A nanobody against a molybdopterin synthase sulfur carrier subunit: reading an interface one replacement at a time

The target is the molybdopterin synthase sulfur carrier subunit from an unclassified Chryseobacterium, a small protein whose relatives carry sulfur on a C-terminal Gly-Gly tail during molybdenum cofactor synthesis.

Target sequence: MKIKLNYYGKLTEITKKSSEKIDVEEMNVKSLKEKLGELYQSFRDITYQFAENNTMLEDKDVIQSEELDVFPPFSGG

The binder is a nanobody, a single antibody domain that usually meets its target through three loops, CDR1, CDR2 and CDR3.

Starting binder sequence: EVQLVESGGGLVQPGGSLRLSCAASGSISGIEIMAWYRQAPGKGRELVAGILTPGVTKYADSVKGRFTISRDNAKNTLYLQMNSLRPEDTAVYYCAFEGVDYSSYKVYTYWGQGTLVTVSS

Folding the sequences together gives this model.
Amino acid sequence: MKIKLNYYGKLTEITKKSSEKIDVEEMNVKSLKEKLGELYQSFRDITYQFAENNTMLEDKDVIQSEELDVFPPFSGG
Amino acid sequence: EVQLVESGGGLVQPGGSLRLSCAASGSISGIEIMAWYRQAPGKGRELVAGILTPGVTKYADSVKGRFTISRDNAKNTLYLQMNSLRPEDTAVYYCAFEGVDYSSYKVYTYWGQGTLVTVSS
Repeated sequence: MKIKLNYYGKLTEITKKSSEKIDVEEMNVKSLKEKLGELYQSFRDITYQFAENNTMLEDKDVIQSEELDVFPPFSGG
Repeated sequence: EVQLVESGGGLVQPGGSLRLSCAASGSISGIEIMAWYRQAPGKGRELVAGILTPGVTKYADSVKGRFTISRDNAKNTLYLQMNSLRPEDTAVYYCAFEGVDYSSYKVYTYWGQGTLVTVSS
């Protein structure tokens, strides 16, 4: 199953992409975070969140849409 | 170049309300993130609230339920409605607009000069 991720802010410096499609075995936040940590080591060490239809998802949530926004950590400058 | 001007700060009693505004001059066509930060005397700057694309918001735990971030797309203006103010909310509040240059994937940030909020009886 493929999910399109839209990256914003600092995340784009890590991924070098504004978006990409990711294959996951399970449609849940935990599995997606594990996959991203495998693709990008820096994602293991930063706090980021997924938003689905403008609603923030929590780690235990199931993903119901094929497109998510990835909310970057906020830094003061 | 974008310039940000904050307004709406002032002295208010505990339990009171203030509405901060941040007006942008110039083009904001590359901006993806808009946020309010605050800095109390002798402390580091901390996130208060941020907005990513229309409708996605995030708040510091200390202000959830009391503060509301919003924007007016037509006027390039960011707002922070602050209710139930407490003495610990006393700080200089700064707005920040952040974008990405997609030719280099470099983040850039514009900062306002700050507006002082004092919560005291």

Binder residues are numbered sequentially along the chain shown, not by an antibody scheme. Both the structures and the effects of the replacements are inferred from a prediction model's own assessment of the interface; nothing here was measured.

In the starting model, CDR2 lies over a greasy strand surface of the target: binder L52 rests on target Y8 and F71, V56 on A51, N54 and F71, and K58 on F71. Binder I33 in CDR1 and L47 in the framework reach target F74, while I33 also touches P72. CDR3 covers a more polar region, with V107 against target G9, K10 and E13, and Y102 and Y105 near T12 and the lysine-rich stretch K16–K17. Framework residue Y37 hydrogen-bonds through its side chain to the backbone of target S75, close to the tail.

1. The first variant is G50P, in CDR2. Binder G50 has no side chain to offer and only grazes target F71 and F74. The predicted effect is positive, and G50P is carried forward. P50 now rests against both phenylalanines, and nearby I33 picks up Y8. Proline's compact, nonpolar ring probably suits this aromatic surface better than bare glycine does.

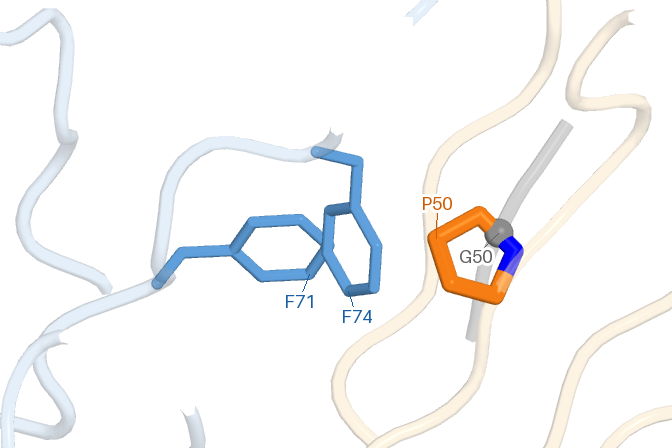
G50P, with the old side chain in gray, the new one in orange and target residues F71 and F74 in blue. These views use one predicted model apiece and draw its polar contacts as dashes; the text goes by what most predictions agree on, which may be fewer bonds.

2. The next variant is V100F, in CDR3. In the best design so far, binder V100 is a modest nonpolar side chain touching target T12. The replacement is expected to make a much weaker binder, and the design with V100 stays in place. The model no longer settles on a reliable placement, so there are no new contacts to interpret. Phenylalanine is much larger than valine, and a shortage of room here is a plausible cause.

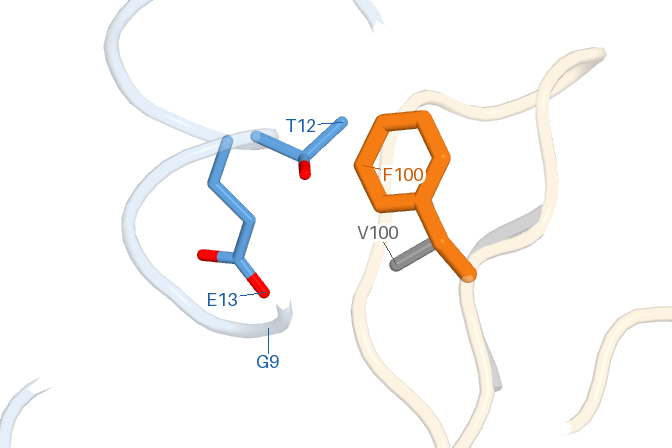
V100F laid onto the earlier design's pose, with target residues G9, T12 and E13.

3. This variant pairs P50I in CDR2 with E98G in CDR3. Binder P50 covers target F71 and F74; E98 sits loosely beside G9 and K10, its negative charge near the lysine's positive one. Predicted affinity falls sharply, and neither replacement is kept. The binding pose becomes uncertain. Losing the acidic side chain near K10 may hurt, but so may the bulkier isoleucine, and the pair cannot be separated.

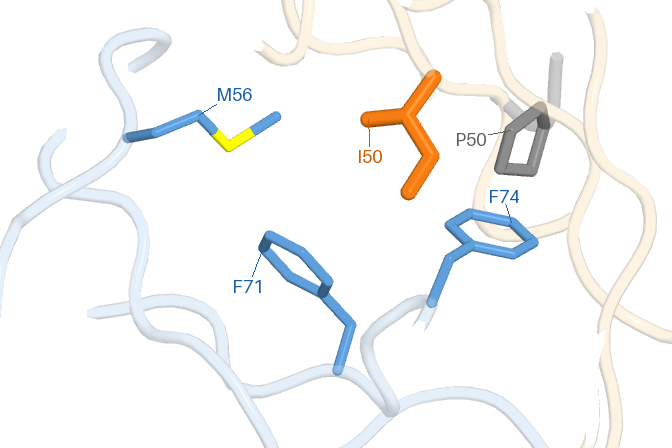
P50I, with target residues M56, F71 and F74.

4. Here V56T in CDR2 is combined with Y105N in CDR3. Binder V56 nestles among target A51, N54, M56 and F71. Y105 lies on T12 and K16, and its side chain hydrogen-bonds to the backbone of K16. The pair is predicted to bind far more weakly, so the best design so far is unchanged. No dependable arrangement emerges for either new residue. Both replacements trade nonpolar or aromatic surface for smaller, more polar groups, which may be the common problem, though either could dominate.

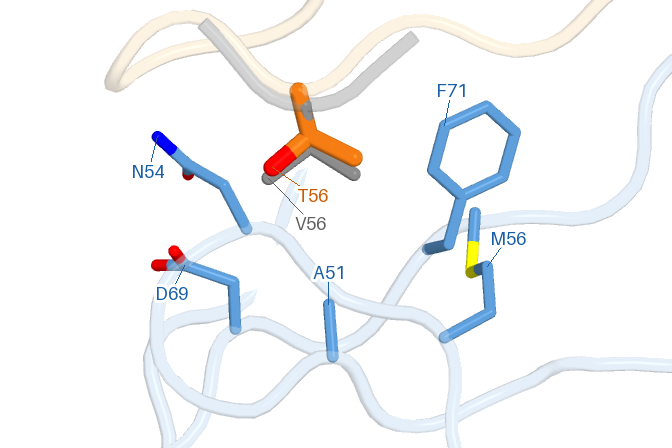
V56T laid onto the earlier design's pose, with target residues A51, N54, M56, D69 and F71.

5. The next variant joins L52I in CDR2 to V107T in CDR3. Binder L52 contacts target Y8 and F71. V107 contacts G9, K10 and E13, and its backbone also hydrogen-bonds to E13. The predicted effect is strongly negative, and both replacements are dropped. Yet T107 keeps all of the valine's contacts and adds a side-chain hydrogen bond to E13. On the CDR2 side, I52 shifts from Y8 to F74, I33 loses both Y8 and F74, and P50 lets go of F71. The disturbance around I52 makes L52I the likelier culprit, but this pair alone does not prove it.

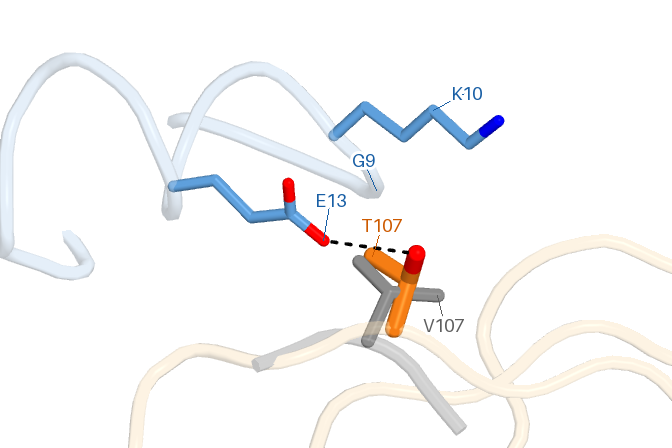
V107T, with target residues G9, K10 and E13.

6. Y105F, in CDR3, is a lone replacement that removes only a hydroxyl group. The tyrosine touches target T12 and K16 and hydrogen-bonds through its side chain to K16's backbone. Predicted affinity is essentially unchanged, and the best design so far keeps Y105. F105 gives up the hydrogen bond but rests on K16 and K17. The aromatic ring appears to matter more here than the hydroxyl.

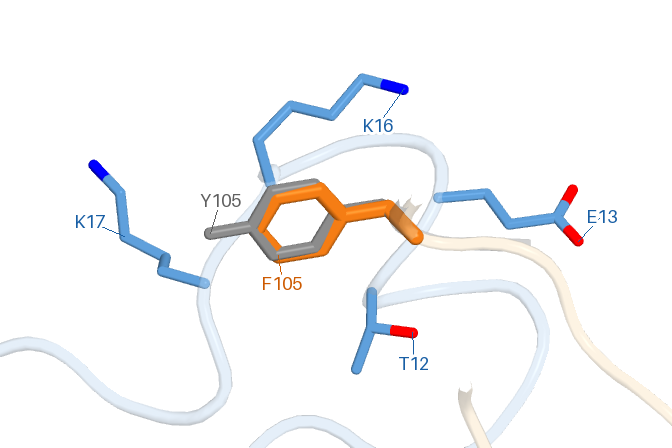
Y105F, with target residues T12, E13, K16 and K17.

7. The variant I33T changes CDR1 alone. Binder I33 sits between target Y8 and F74, joining two parts of the nonpolar surface. This variant is expected to be a much weaker binder, and I33 is retained. T33 still reaches F74 but no longer Y8, and V100 in CDR3 loses its contact with T12. A shorter, more polar side chain probably covers this greasy spot too poorly.

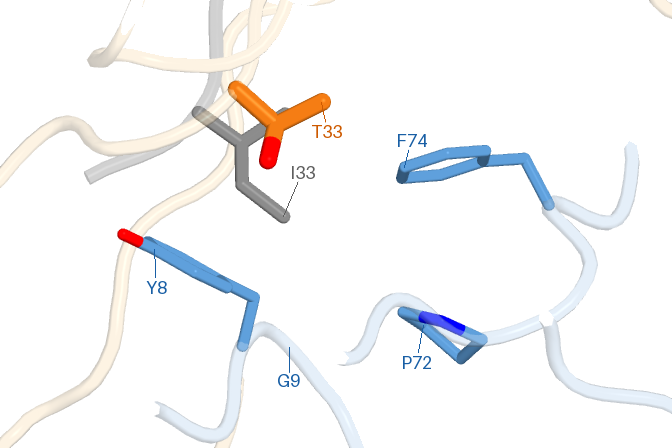
I33T, with target residues Y8, G9, P72 and F74.

8. Two CDR3 tyrosines change together in Y102F/Y105T. Binder Y102 touches target T12 and S18; Y105 touches T12 and K16 and hydrogen-bonds to K16's backbone. Predicted affinity drops steeply, leaving the best design so far as it was. The model cannot place the altered loop with confidence. Since Y105F alone is nearly neutral, loss of the ring at 105 is a reasonable suspect, but Y102F is not tested separately.

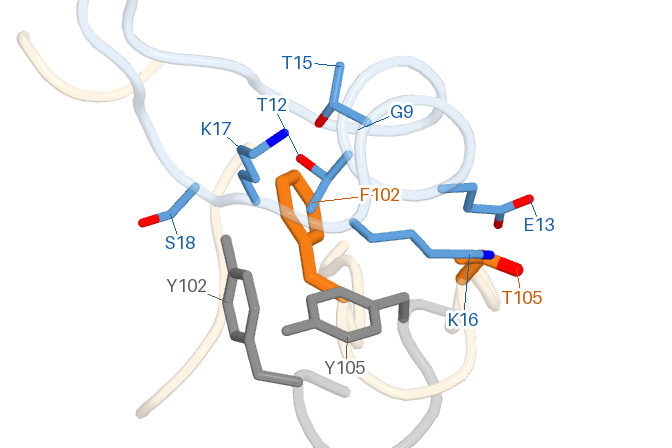
Y105T and Y102F laid onto the earlier design's pose, with target residues G9, T12, E13, T15, K16, K17 and S18.

9. This variant is P54S/Y105F, joining a CDR2 replacement to the CDR3 one already seen alone. Binder P54 rests on target Y8, while Y105 makes its usual contacts with T12 and K16. The pair is predicted to be a stronger binder and becomes the best design so far. S54 exchanges the Y8 contact for a hydrogen bond to target D69, and F105 lies on K16. Because Y105F alone changes little, the gain probably owes much to S54, whose small polar side chain can pair with an acidic residue.

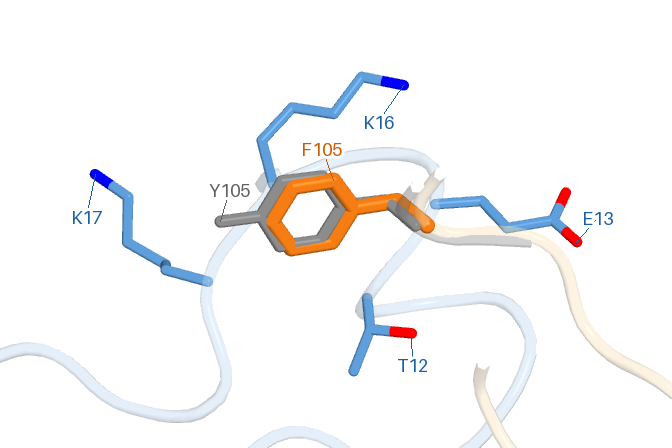
Y105F, with target residues T12, E13, K16 and K17.

10. P50G puts the original glycine back into the improved design. Binder P50 is in contact with target F71 and F74. The outcome is a plain fall in predicted affinity, so P50 stays. G50 merely skims the two phenylalanines. Elsewhere I33 gains P72, Y37 regains S75, and R45 hydrogen-bonds to the backbone of G76, while V107 loses K10. The new contacts evidently do not compensate, which again suggests that the proline's nonpolar surface is useful.

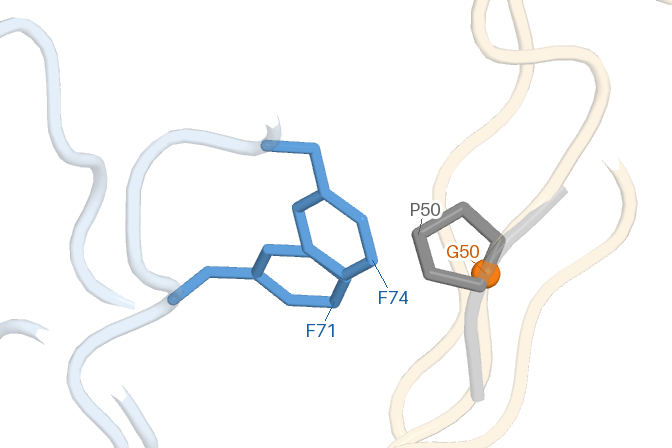
P50G, with target residues F71 and F74.

11. P50F tests a large aromatic side chain at the same CDR2 position, again facing target F71 and F74. The predicted effect is strongly negative, and the proline remains. No trustworthy pose is found. Phenylalanine is nonpolar, as this surface would seem to favor, so its greater size is the likelier obstacle.

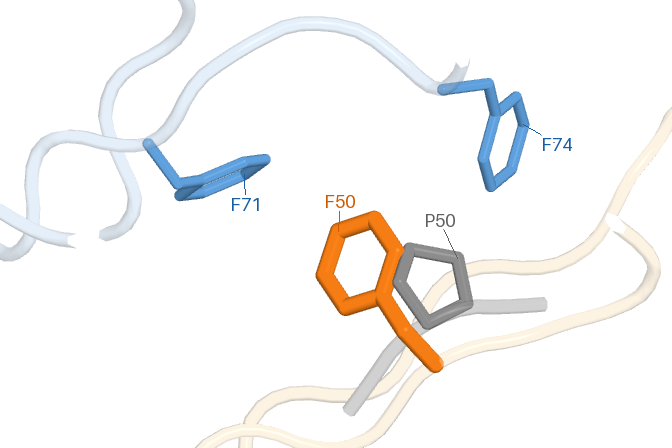
P50F, with target residues F71 and F74.

12. In P50T/L52F, two CDR2 neighbors change at once. Binder P50 covers target F71 and F74, and L52 covers Y8 and F71. The variant is predicted to bind far less well, and both original residues are kept. Its placement on the target is unreliable. Threonine brings polarity to a greasy patch and phenylalanine brings bulk; either might be responsible.

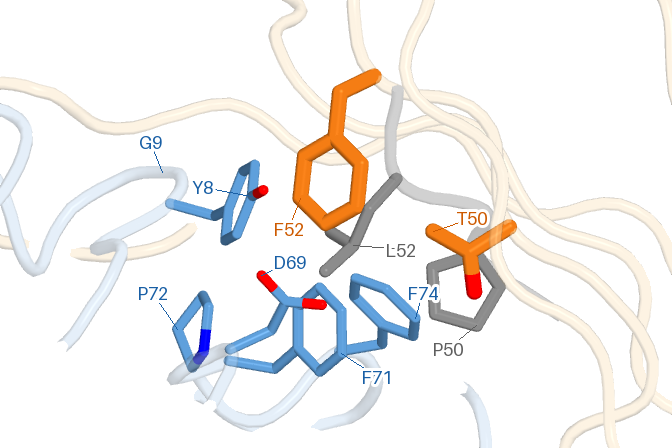
L52F and P50T, with target residues Y8, G9, D69, F71, P72 and F74.

13. S54Q in CDR2 is combined with V100A in CDR3. Binder S54 hydrogen-bonds to target D69, and V100 lies lightly against G9 and T12. Predicted affinity falls by a large margin, and the best design so far does not change. The modelled interface loses its definition. Glutamine is polar like serine but longer, while alanine offers less nonpolar surface than valine; the result does not say which matters more.

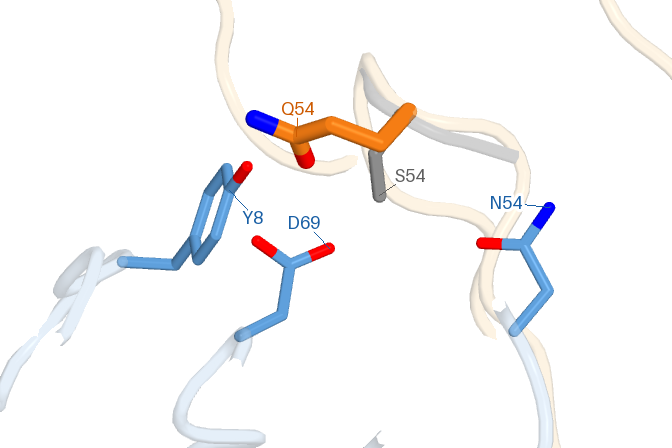
S54Q laid onto the earlier design's pose, with target residues Y8, N54 and D69.

14. P50R places a long, positively charged side chain where binder P50 meets target F71 and F74. This variant is expected to be much the weaker binder, and P50 is retained once more. The model gives no convincing position for R50. Charge and length both seem poorly matched to a compact site facing two nonpolar rings.

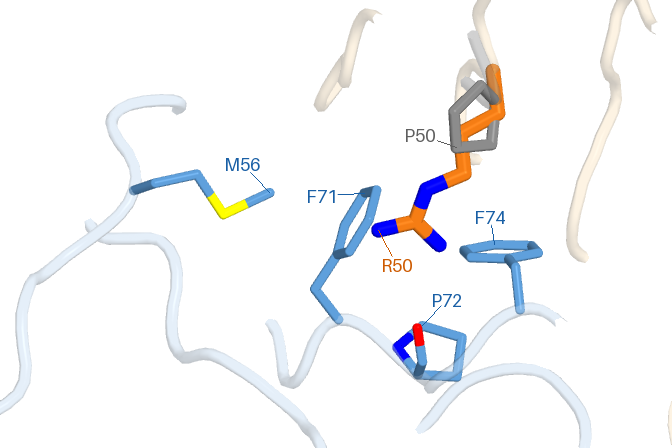
P50R laid onto the earlier design's pose, with target residues M56, F71, P72 and F74.

15. E32D in CDR1 is joined to V107T in CDR3. Binder E32 only skirts target Y7, Y8 and G9. V107 contacts G9, K10 and E13, with its own backbone hydrogen-bonded to E13. Predicted affinity rises, and the pair is carried forward as the best design so far. D32 now sits on Y8 and hydrogen-bonds through its side chain to G9's backbone. T107 keeps the valine's contacts and adds side-chain hydrogen bonds to K10 and E13. Threonine's added polarity probably suits these charged neighbors, but the two replacements share the credit.

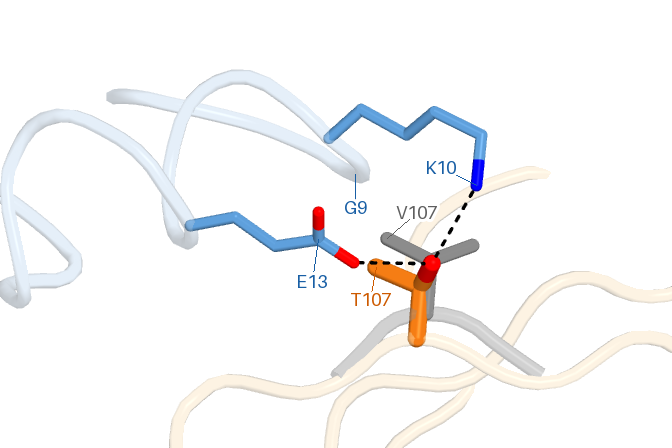
V107T, with target residues G9, K10 and E13.

16. The variant S54G/T57R alters CDR2 twice. Binder S54 hydrogen-bonds to target D69, and T57 lies at the fringe of M56 and F71. The predicted effect is strongly negative, so neither replacement is adopted. No firm pose is available. Glycine cannot supply the serine's side-chain hydrogen bond, which may contribute, but the larger, charged R57 could be equally important.

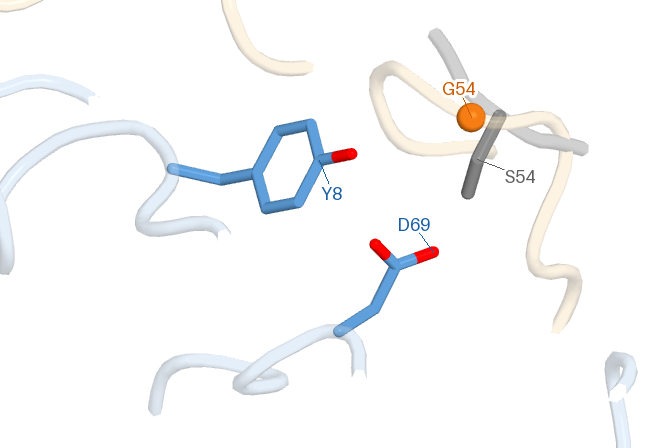
S54G laid onto the earlier design's pose, with target residues Y8 and D69.

The overall best is therefore the design from variant 15, which carries E32D, G50P, P54S, Y105F and V107T relative to the start. It is predicted to be a far stronger binder than the starting design, with a confidently modelled interface.

Final binder sequence: EVQLVESGGGLVQPGGSLRLSCAASGSISGIDIMAWYRQAPGKGRELVAPILTSGVTKYADSVKGRFTISRDNAKNTLYLQMNSLRPEDTAVYYCAFEGVDYSSFKTYTYWGQGTLVTVSS

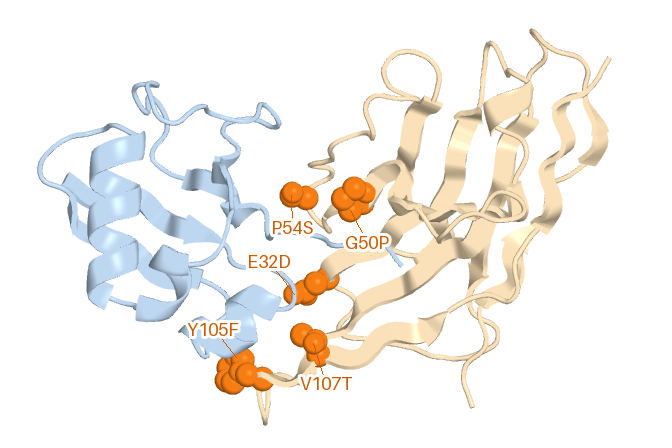
The whole final complex, with the target in pale blue, the binder in pale orange and the side chains that differ from the start as orange spheres.

What this target wants from a binder, so far as the predictions show, is a compact nonpolar CDR2 surface flanked by well-placed polar groups. Target Y8, F71 and F74 form the greasy core. Binder position 50 favors proline: glycine is weaker, and phenylalanine and arginine are much worse. Isoleucine and threonine also fail there, though only alongside other changes. Position 33 needs a nonpolar side chain such as isoleucine. Leucine at 52 and valine at 56 are the safe choices, although their alternatives were tried only in pairs.

Around this core, the predictions favor small polar residues that meet specific partners. Serine at 54 reaches target D69, aspartate at 32 reaches the backbone of G9, and threonine at 107 reaches K10 and E13. Threonine at 107 also appears in a failed pair, so it cannot rescue a disturbed CDR2. In the final model, binder E98 forms a salt bridge with target K10, a good reason to keep an acidic residue there.

At 105, an aromatic ring beside target T12, K16 and K17 looks valuable, with or without its hydroxyl. Position 100 favors valine; phenylalanine is much worse, and alanine fails in a pair. The main things to avoid are bulk or charge at 50, a polar replacement at 33 and a large ring at 100.